# A helical minibinder for the ferredoxin-thioredoxin reductase catalytic chain

A phenylalanine on a surface helix marks this site on the catalytic chain of chloroplast ferredoxin-thioredoxin reductase. Around it lie other nonpolar side chains, bordered by lysines, arginines and acidic residues. A 71-residue minibinder was mutated against this surface, each candidate being made from the best design so far and compared with it. All structures and binding effects described here were predicted by computation, and none was measured.

Target sequence: MKALQASIAYSFPISSPAASPRRFSRVIRAQADPSDKSMEVMRKFSEQFCRKSDTYFCVDKSVTAVVIKGLADHRDTLGAPLCPCRHYDDKEAEAKQGFWNCPCVPMRERKECHCMLFLTPDNDFAGKEQTITLDEIREVTSNM

Starting binder: QDYEEDAKLFNQMWEGLMEALDAIADVALKAKGDDEDEDDAEEEVEELEAMWDKKFDEFMDYMEKLRKRYR

In the starting model, the binder's Trp14, Met18 and Leu21 on helix 1 and Phe56 on helix 2 surrounded that phenylalanine, the target's Phe45. All mutations below are in the binder.

## 1. L29F

Upon the L29F mutation, the complex was predicted to form more readily. Leu29, on helix 1, had made no steady contact, whereas phenylalanine packed against the target's Lys37 and Glu40, and the binder shifted its pose. Charged side chains have hydrocarbon stems, which the larger ring was probably better able to reach. L29F was kept.

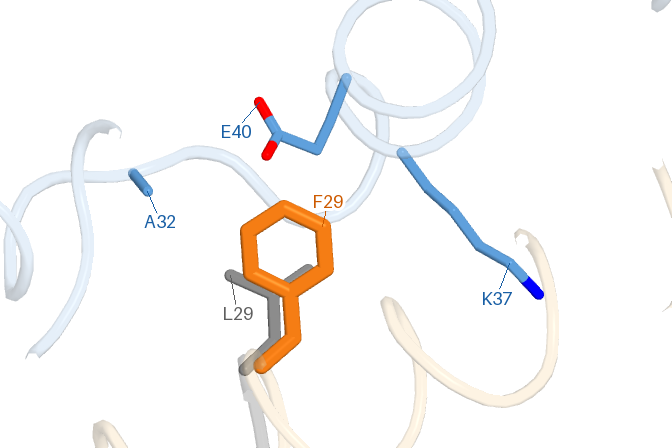
L29F beside target Ala32, Lys37 and Glu40, with the old binder overlaid on the new pose, the old side chain gray, the new one orange and target residues blue. The close-ups each come from a single predicted structure, whose polar contacts are dashed; the text follows the consensus of the predictions, so the two can differ.

## 2. E38D

Per the model, E38D probably did not alter affinity. Glu38, on helix 2, had formed salt bridges with the target's Arg26 and Arg29, while the shorter aspartate had no steady partner. Those ion pairs apparently contributed little, as is common where water competes for the charges. Glu38 stayed.

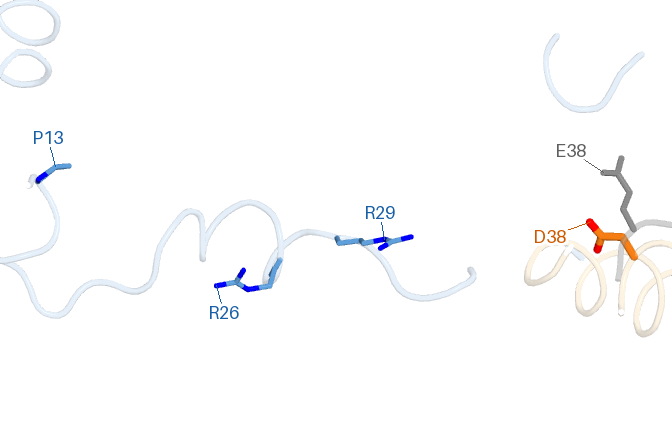
E38D with target Pro13, Arg26 and Arg29.

## 3. A25V

After A25V, the computed affinity was higher. Ala25, on helix 1, had touched only the target's Lys37. Valine also reached Glu40 and Val41, and the pose shifted again. Its branched side chain seemed to fill space between the binder and target helices that a methyl group had left open. A25V was carried forward.

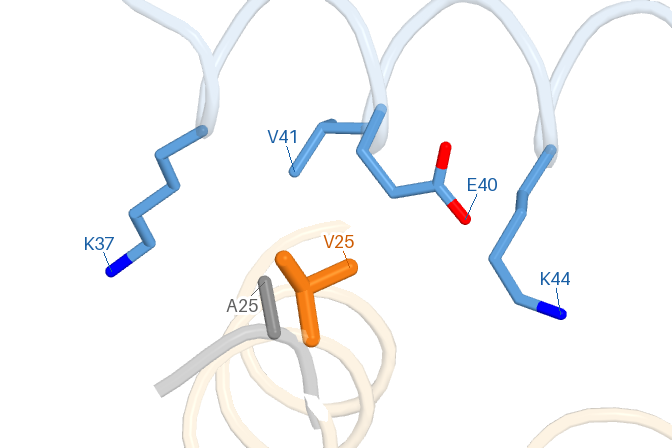
A25V with target Lys37, Glu40, Val41 and Lys44.

## 4. D26Q and F56D

Our calculations indicated that D26Q with F56D strongly disfavored complex formation. The candidate could not be placed reliably on the target, so its contacts were unknown. Previously, the binder's Asp26 had paired with target Lys37, and its Phe56 had nestled among Phe45, Gln48, Phe49 and Lys52. A carboxylate in that aromatic cluster was the likelier culprit, although neither mutation was tested alone. Both were discarded.

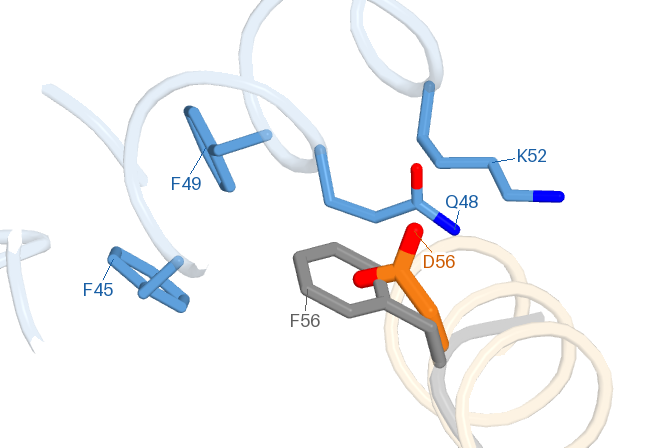
F56D overlaid on the earlier design's pose, with target Phe45, Gln48, Phe49 and Lys52.

## 5. W52L

The W52L candidate, built from the best design so far, was modelled as the weaker binder. Trp52, on helix 2, had lain against the target's Lys44, Phe45 and Gln48. Leucine held none of these contacts, and the binder's Leu17 also lost touch with Phe45. Hydrophobicity alone seemed insufficient without the breadth of the indole ring, and Trp52 was retained.

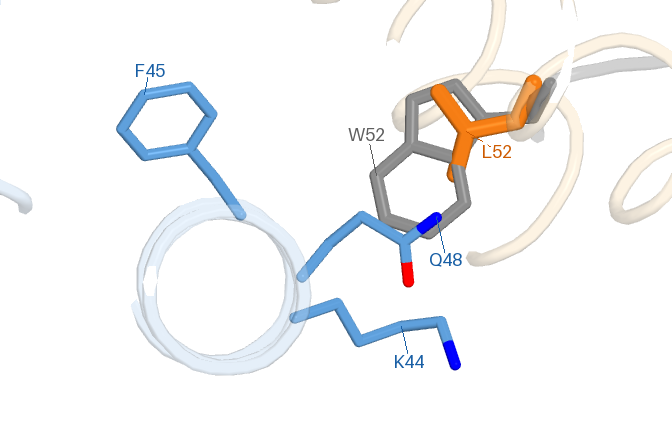
W52L with target Lys44, Phe45 and Gln48.

## 6. A7M and A28E

The candidate with A7M and A28E was expected to bind more strongly than the best design so far. Neither helix 1 alanine had engaged the target steadily, nor did the new Met7. Glu28 formed a salt bridge with target Lys44, despite lying near the like-charged Glu40, and the binder's Val25 gained packing against Lys44. These contacts offered a plausible explanation, but the mutations were not separated. Both were kept.

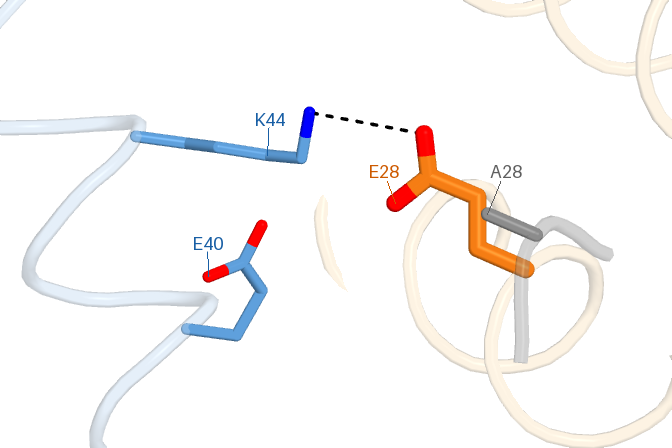
A28E with target Glu40 and Lys44.

## 7. F10Y and F59R

Upon mutation to F10Y and F59R together, the modelled complex formed far less readily. Phe10, on helix 1, had packed against the target's Pro103 and Arg108, and tyrosine kept only Arg108. Phe59, on helix 2, had touched Phe49 and Pro103, while arginine found no steady partner.

The binder's Trp14, Trp52 and Met63 also lost contact with Pro81, Lys44 and Phe49, respectively, though its Asn11 gained hydrogen bonds to Arg108 and the Gln97 backbone. A hydroxyl and a charge introduced beside a nonpolar patch may have unsettled the packing, in unknown shares. Neither was adopted.

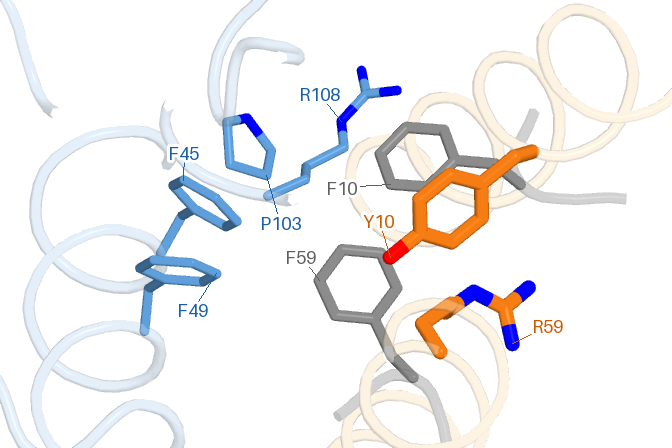
F10Y and F59R with target Phe45, Phe49, Pro103 and Arg108.

## 8. M18T

The model suggested that M18T sharply lowered affinity. Met18, on helix 1, had packed against the target's Phe45, whereas threonine only grazed Arg75. The binder's Leu17 also lost Phe45, and its Phe29 lost Lys37. A short, polar, β-branched residue probably filled this space poorly and disturbed the seating of the helix. Met18 remained.

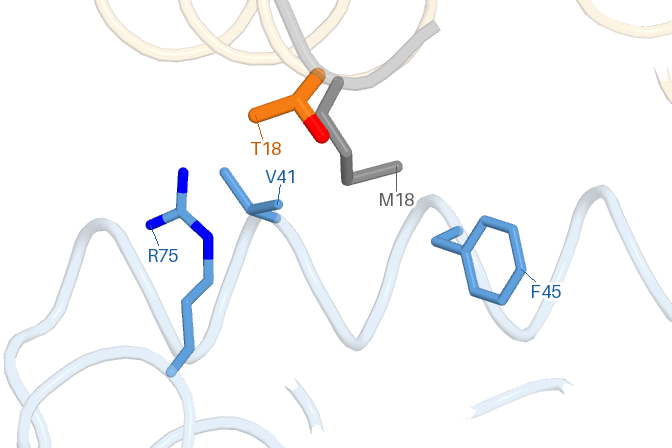
M18T with target Val41, Phe45 and Arg75.

## 9. D26E

After D26E, the predicted affinity was about the same. Glutamate preserved the salt bridge from helix 1 to the target's Lys37, although the binder's Asp22 stopped packing against that lysine. The flexible lysine could presumably accommodate an acid of either length. The mutation was not kept.

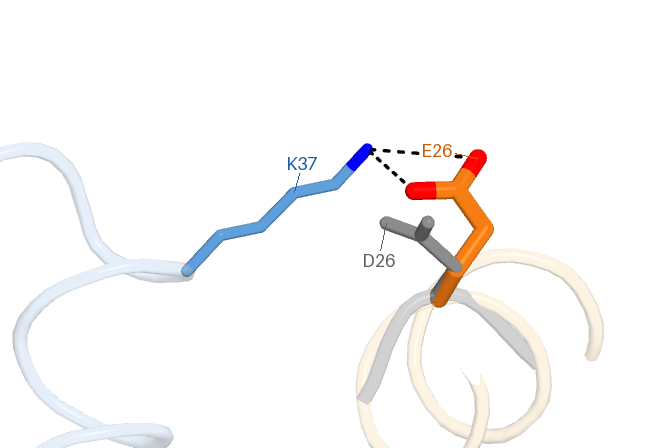
D26E with target Lys37.

## 10. W52D and R67N

In our calculations, W52D with R67N heavily disfavored the complex. Aspartate exchanged the tryptophan's packing on target Lys44 and Gln48 for a hydrogen bond to Gln48, while the binder's Asp53 lost its own bond to that residue. Further along helix 2, Asn67 preserved the arginine's hydrogen bond to the target's Arg108 backbone and its contact with Glu109, but no longer reached Lys111. The binder's Trp14 also left Pro103.

Given the W52L result, losing the indole probably mattered, though R67N may have added to the cost. Both mutations were dropped.

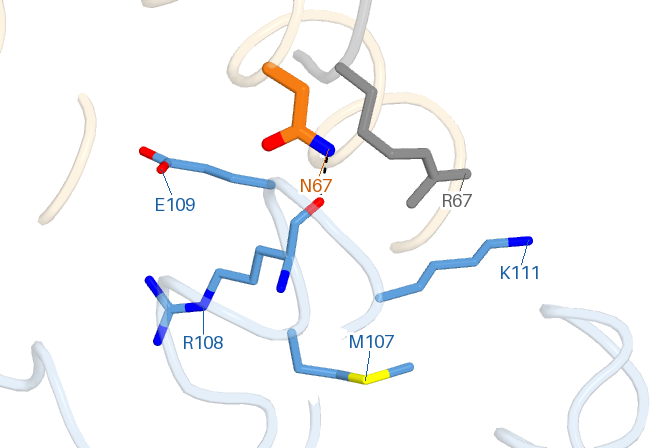
R67N with target Met107, Arg108, Glu109 and Lys111.

## 11. V25S

Made from the best design so far, the V25S candidate was predicted to be a much weaker binder. Valine had fitted among the target's Lys37, Glu40, Val41 and Lys44, and serine touched only Lys37. The binder's Leu17 and Phe29 lost Phe45 and Asp36, respectively. Since valine had also outperformed alanine, nonpolar bulk appeared to be what this position needed. Val25 stayed.

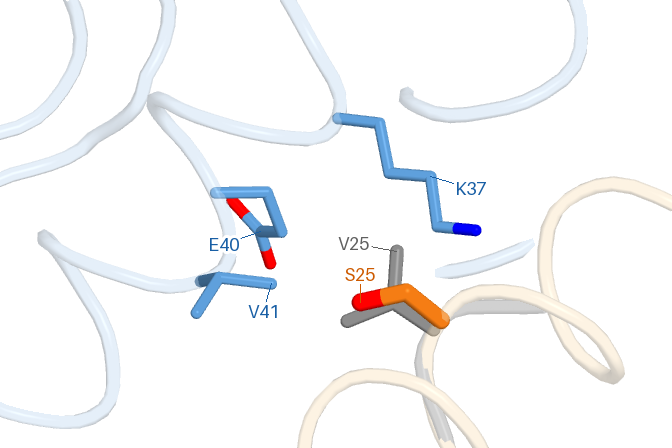
V25S with target Lys37, Glu40 and Val41, the old binder overlaid on the new pose.

## 12. Y3R and F59L

The candidate carrying Y3R and F59L was computed to bind more tightly than the best design so far. Tyr3, near the start of helix 1, had merely brushed the target's Val105 and Glu109. Arginine formed a salt bridge with Glu109, and the binder's Met7 now packed against Phe99 and Val105.

Leu59 gave up the phenylalanine's contacts with target Phe49 and Pro103, and the binder's Met18 lost Phe45. Those contacts were therefore dispensable here, which suggested that their loss alone had not explained the F59R pair or M18T. The gains along helix 1 may have outweighed them, but neither mutation was isolated. Both were carried forward.

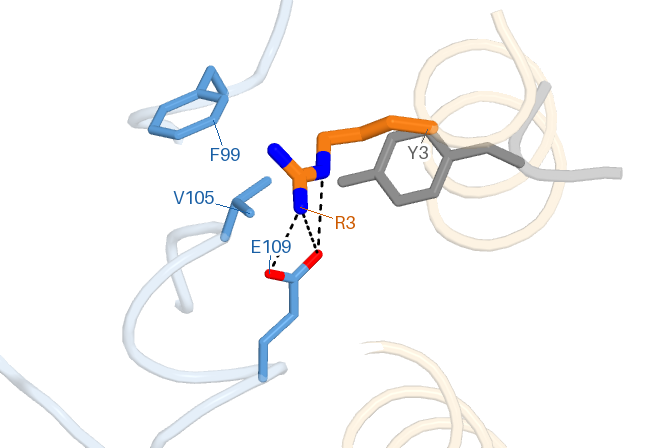
Y3R with target Phe99, Val105 and Glu109.

## 13. F10H

With F10H, the complex was predicted to form less readily. Histidine still packed against the target's Arg108 and added a hydrogen bond to it, but lost Pro103. As in the F10Y candidate, the binder's Asn11 gained a bond to Arg108 while its Trp14 and Trp52 lost Pro81 and Lys44. The recurrence suggested that a more polar ring here traded useful packing for less valuable hydrogen bonds. Phe10 was retained.

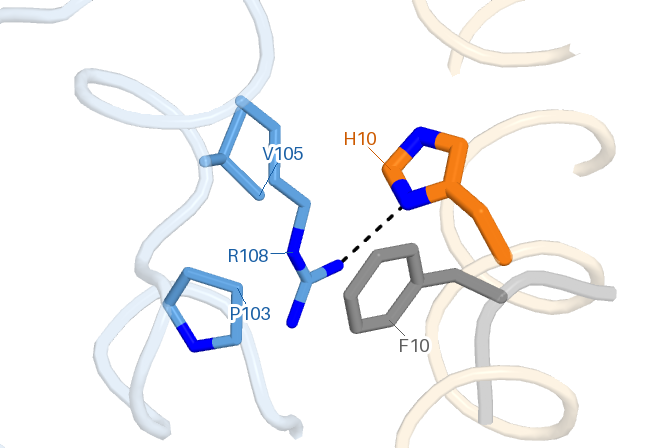
F10H with target Pro103, Val105 and Arg108.

## 14. M63Y and E64R

According to the model, M63Y with E64R probably lowered affinity by a wide margin. Like methionine, Tyr63 packed against the target's Phe49 and Arg108, and it added a hydrogen bond to the Met107 backbone. Its helix 2 neighbor Glu64 had made no steady contact, and Arg64 only skimmed target Lys52.

The pose shifted, and the binder's Arg67 lost its hydrogen bond to the Arg108 backbone, while its Asn11 gained one to Arg108. Either the rigid ring or the added positive charge near a lysine could have been responsible. Neither mutation was kept.

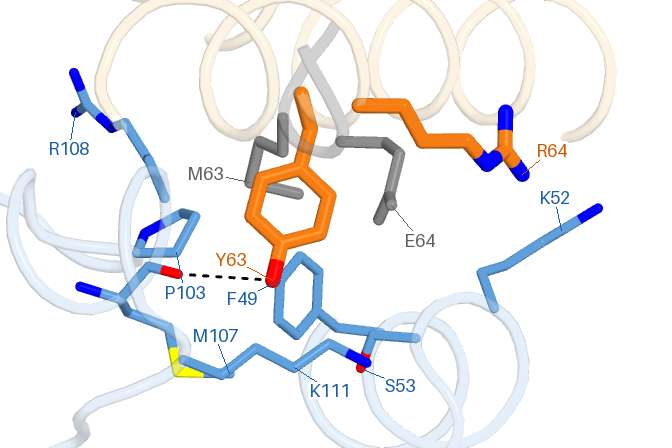
M63Y and E64R with target Phe49, Lys52, Ser53, Pro103, Met107, Arg108 and Lys111.

## 15. E38S

After E38S, the modelled affinity was essentially unchanged. By this stage Glu38 had no steady contact with the target, and serine made none either. Together with E38D, this suggested that the position had little role in recognition. Glu38 stayed.

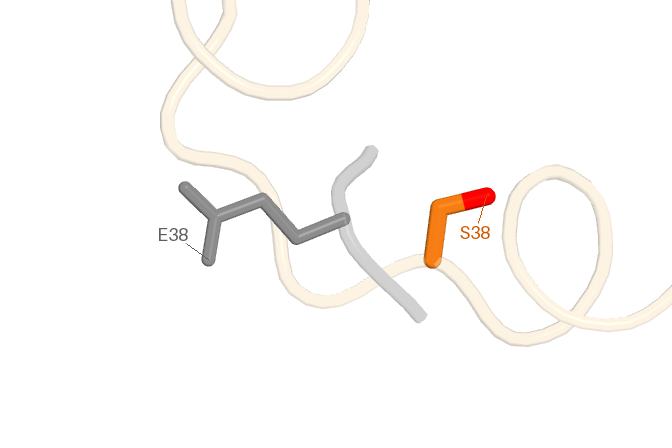
E38S, with the old binder overlaid on the new pose and no target residue close enough to draw.

## 16. D26E

Our calculations indicated that D26E, now in the design carrying Arg3 and Leu59, was neutral toward complex formation. Either acid again paired with the target's Lys37, so the extra methylene offered no apparent advantage. Asp26 remained.

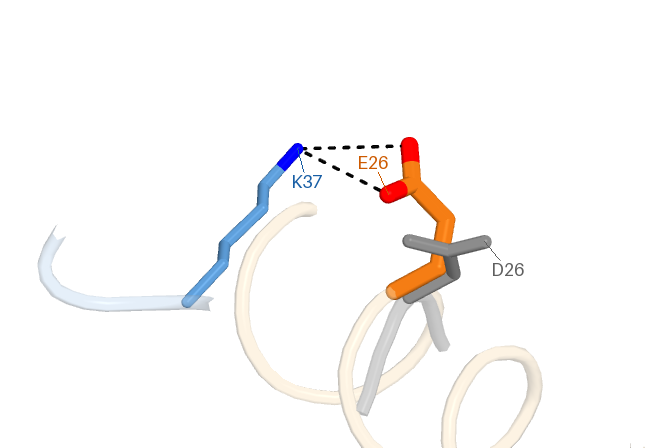
D26E with target Lys37.

## 17. D26S

The D26S candidate, derived from the best design so far, was predicted to be neither appreciably stronger nor weaker. Serine replaced the salt bridge to target Lys37 with only a glancing contact, and the binder's Asp22 lost its packing on that lysine. The ion pair thus seemed expendable, further implicating F56D in the outcome of candidate 4. D26S was not adopted.

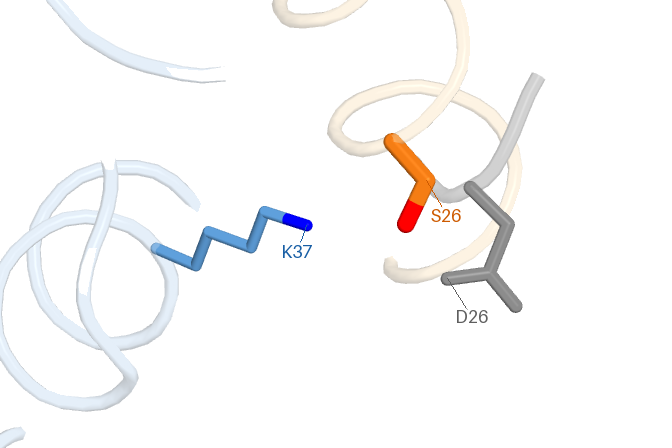
D26S with target Lys37.

## The resulting design

Candidate 12 was the best overall, carrying Y3R, A7M, A25V, A28E, L29F and F59L. Its interface was modelled with confidence, and it was predicted to bind far better than the starting design.

Final binder: QDREEDMKLFNQMWEGLMEALDAIVDVEFKAKGDDEDEDDAEEEVEELEAMWDKKFDELMDYMEKLRKRYR

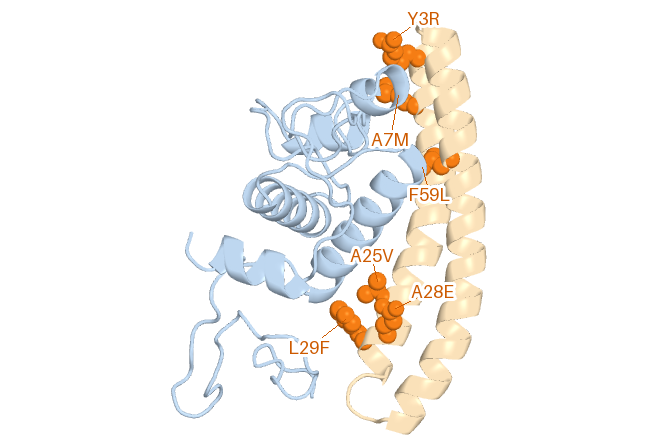
The final complex, with the target pale blue, the binder pale orange and the side chains that differ from the start as orange spheres.

## What the target wants from a binder

The predictions favored broad nonpolar coverage of the target's Phe45, Phe49 and Pro103. The binder supplied it through aromatic rings at positions 10, 14 and 56, supported by Leu21, Met60 and Met63, although Trp14, Leu21 and Met60 were never varied. Phenylalanine was preferred at 10, methionine over threonine at 18, and tryptophan at 52, against target Lys44 and Gln48. Valine at 25 and phenylalanine at 29 usefully extended the packing over the stems of target Lys37 and Glu40.

At the margins, the favored design paired Arg3 with target Glu109 and Glu28 with Lys44, and laid Met7 against Phe99 and Val105, though each arrived with another mutation. Its Arg67 bonded to the target's Arg108 backbone. Positions 26 and 38 tolerated the loss of their charge, and leucine was acceptable at 59 alongside Arg3.

The predictions argued against small or polar replacements at 18, 25 and 52 and a more polar ring at 10. On the evidence of paired mutations only, they also discouraged aspartate at 56, arginine at 59, and Tyr63 with Arg64. New hydrogen bonds did not make up for lost packing in these models.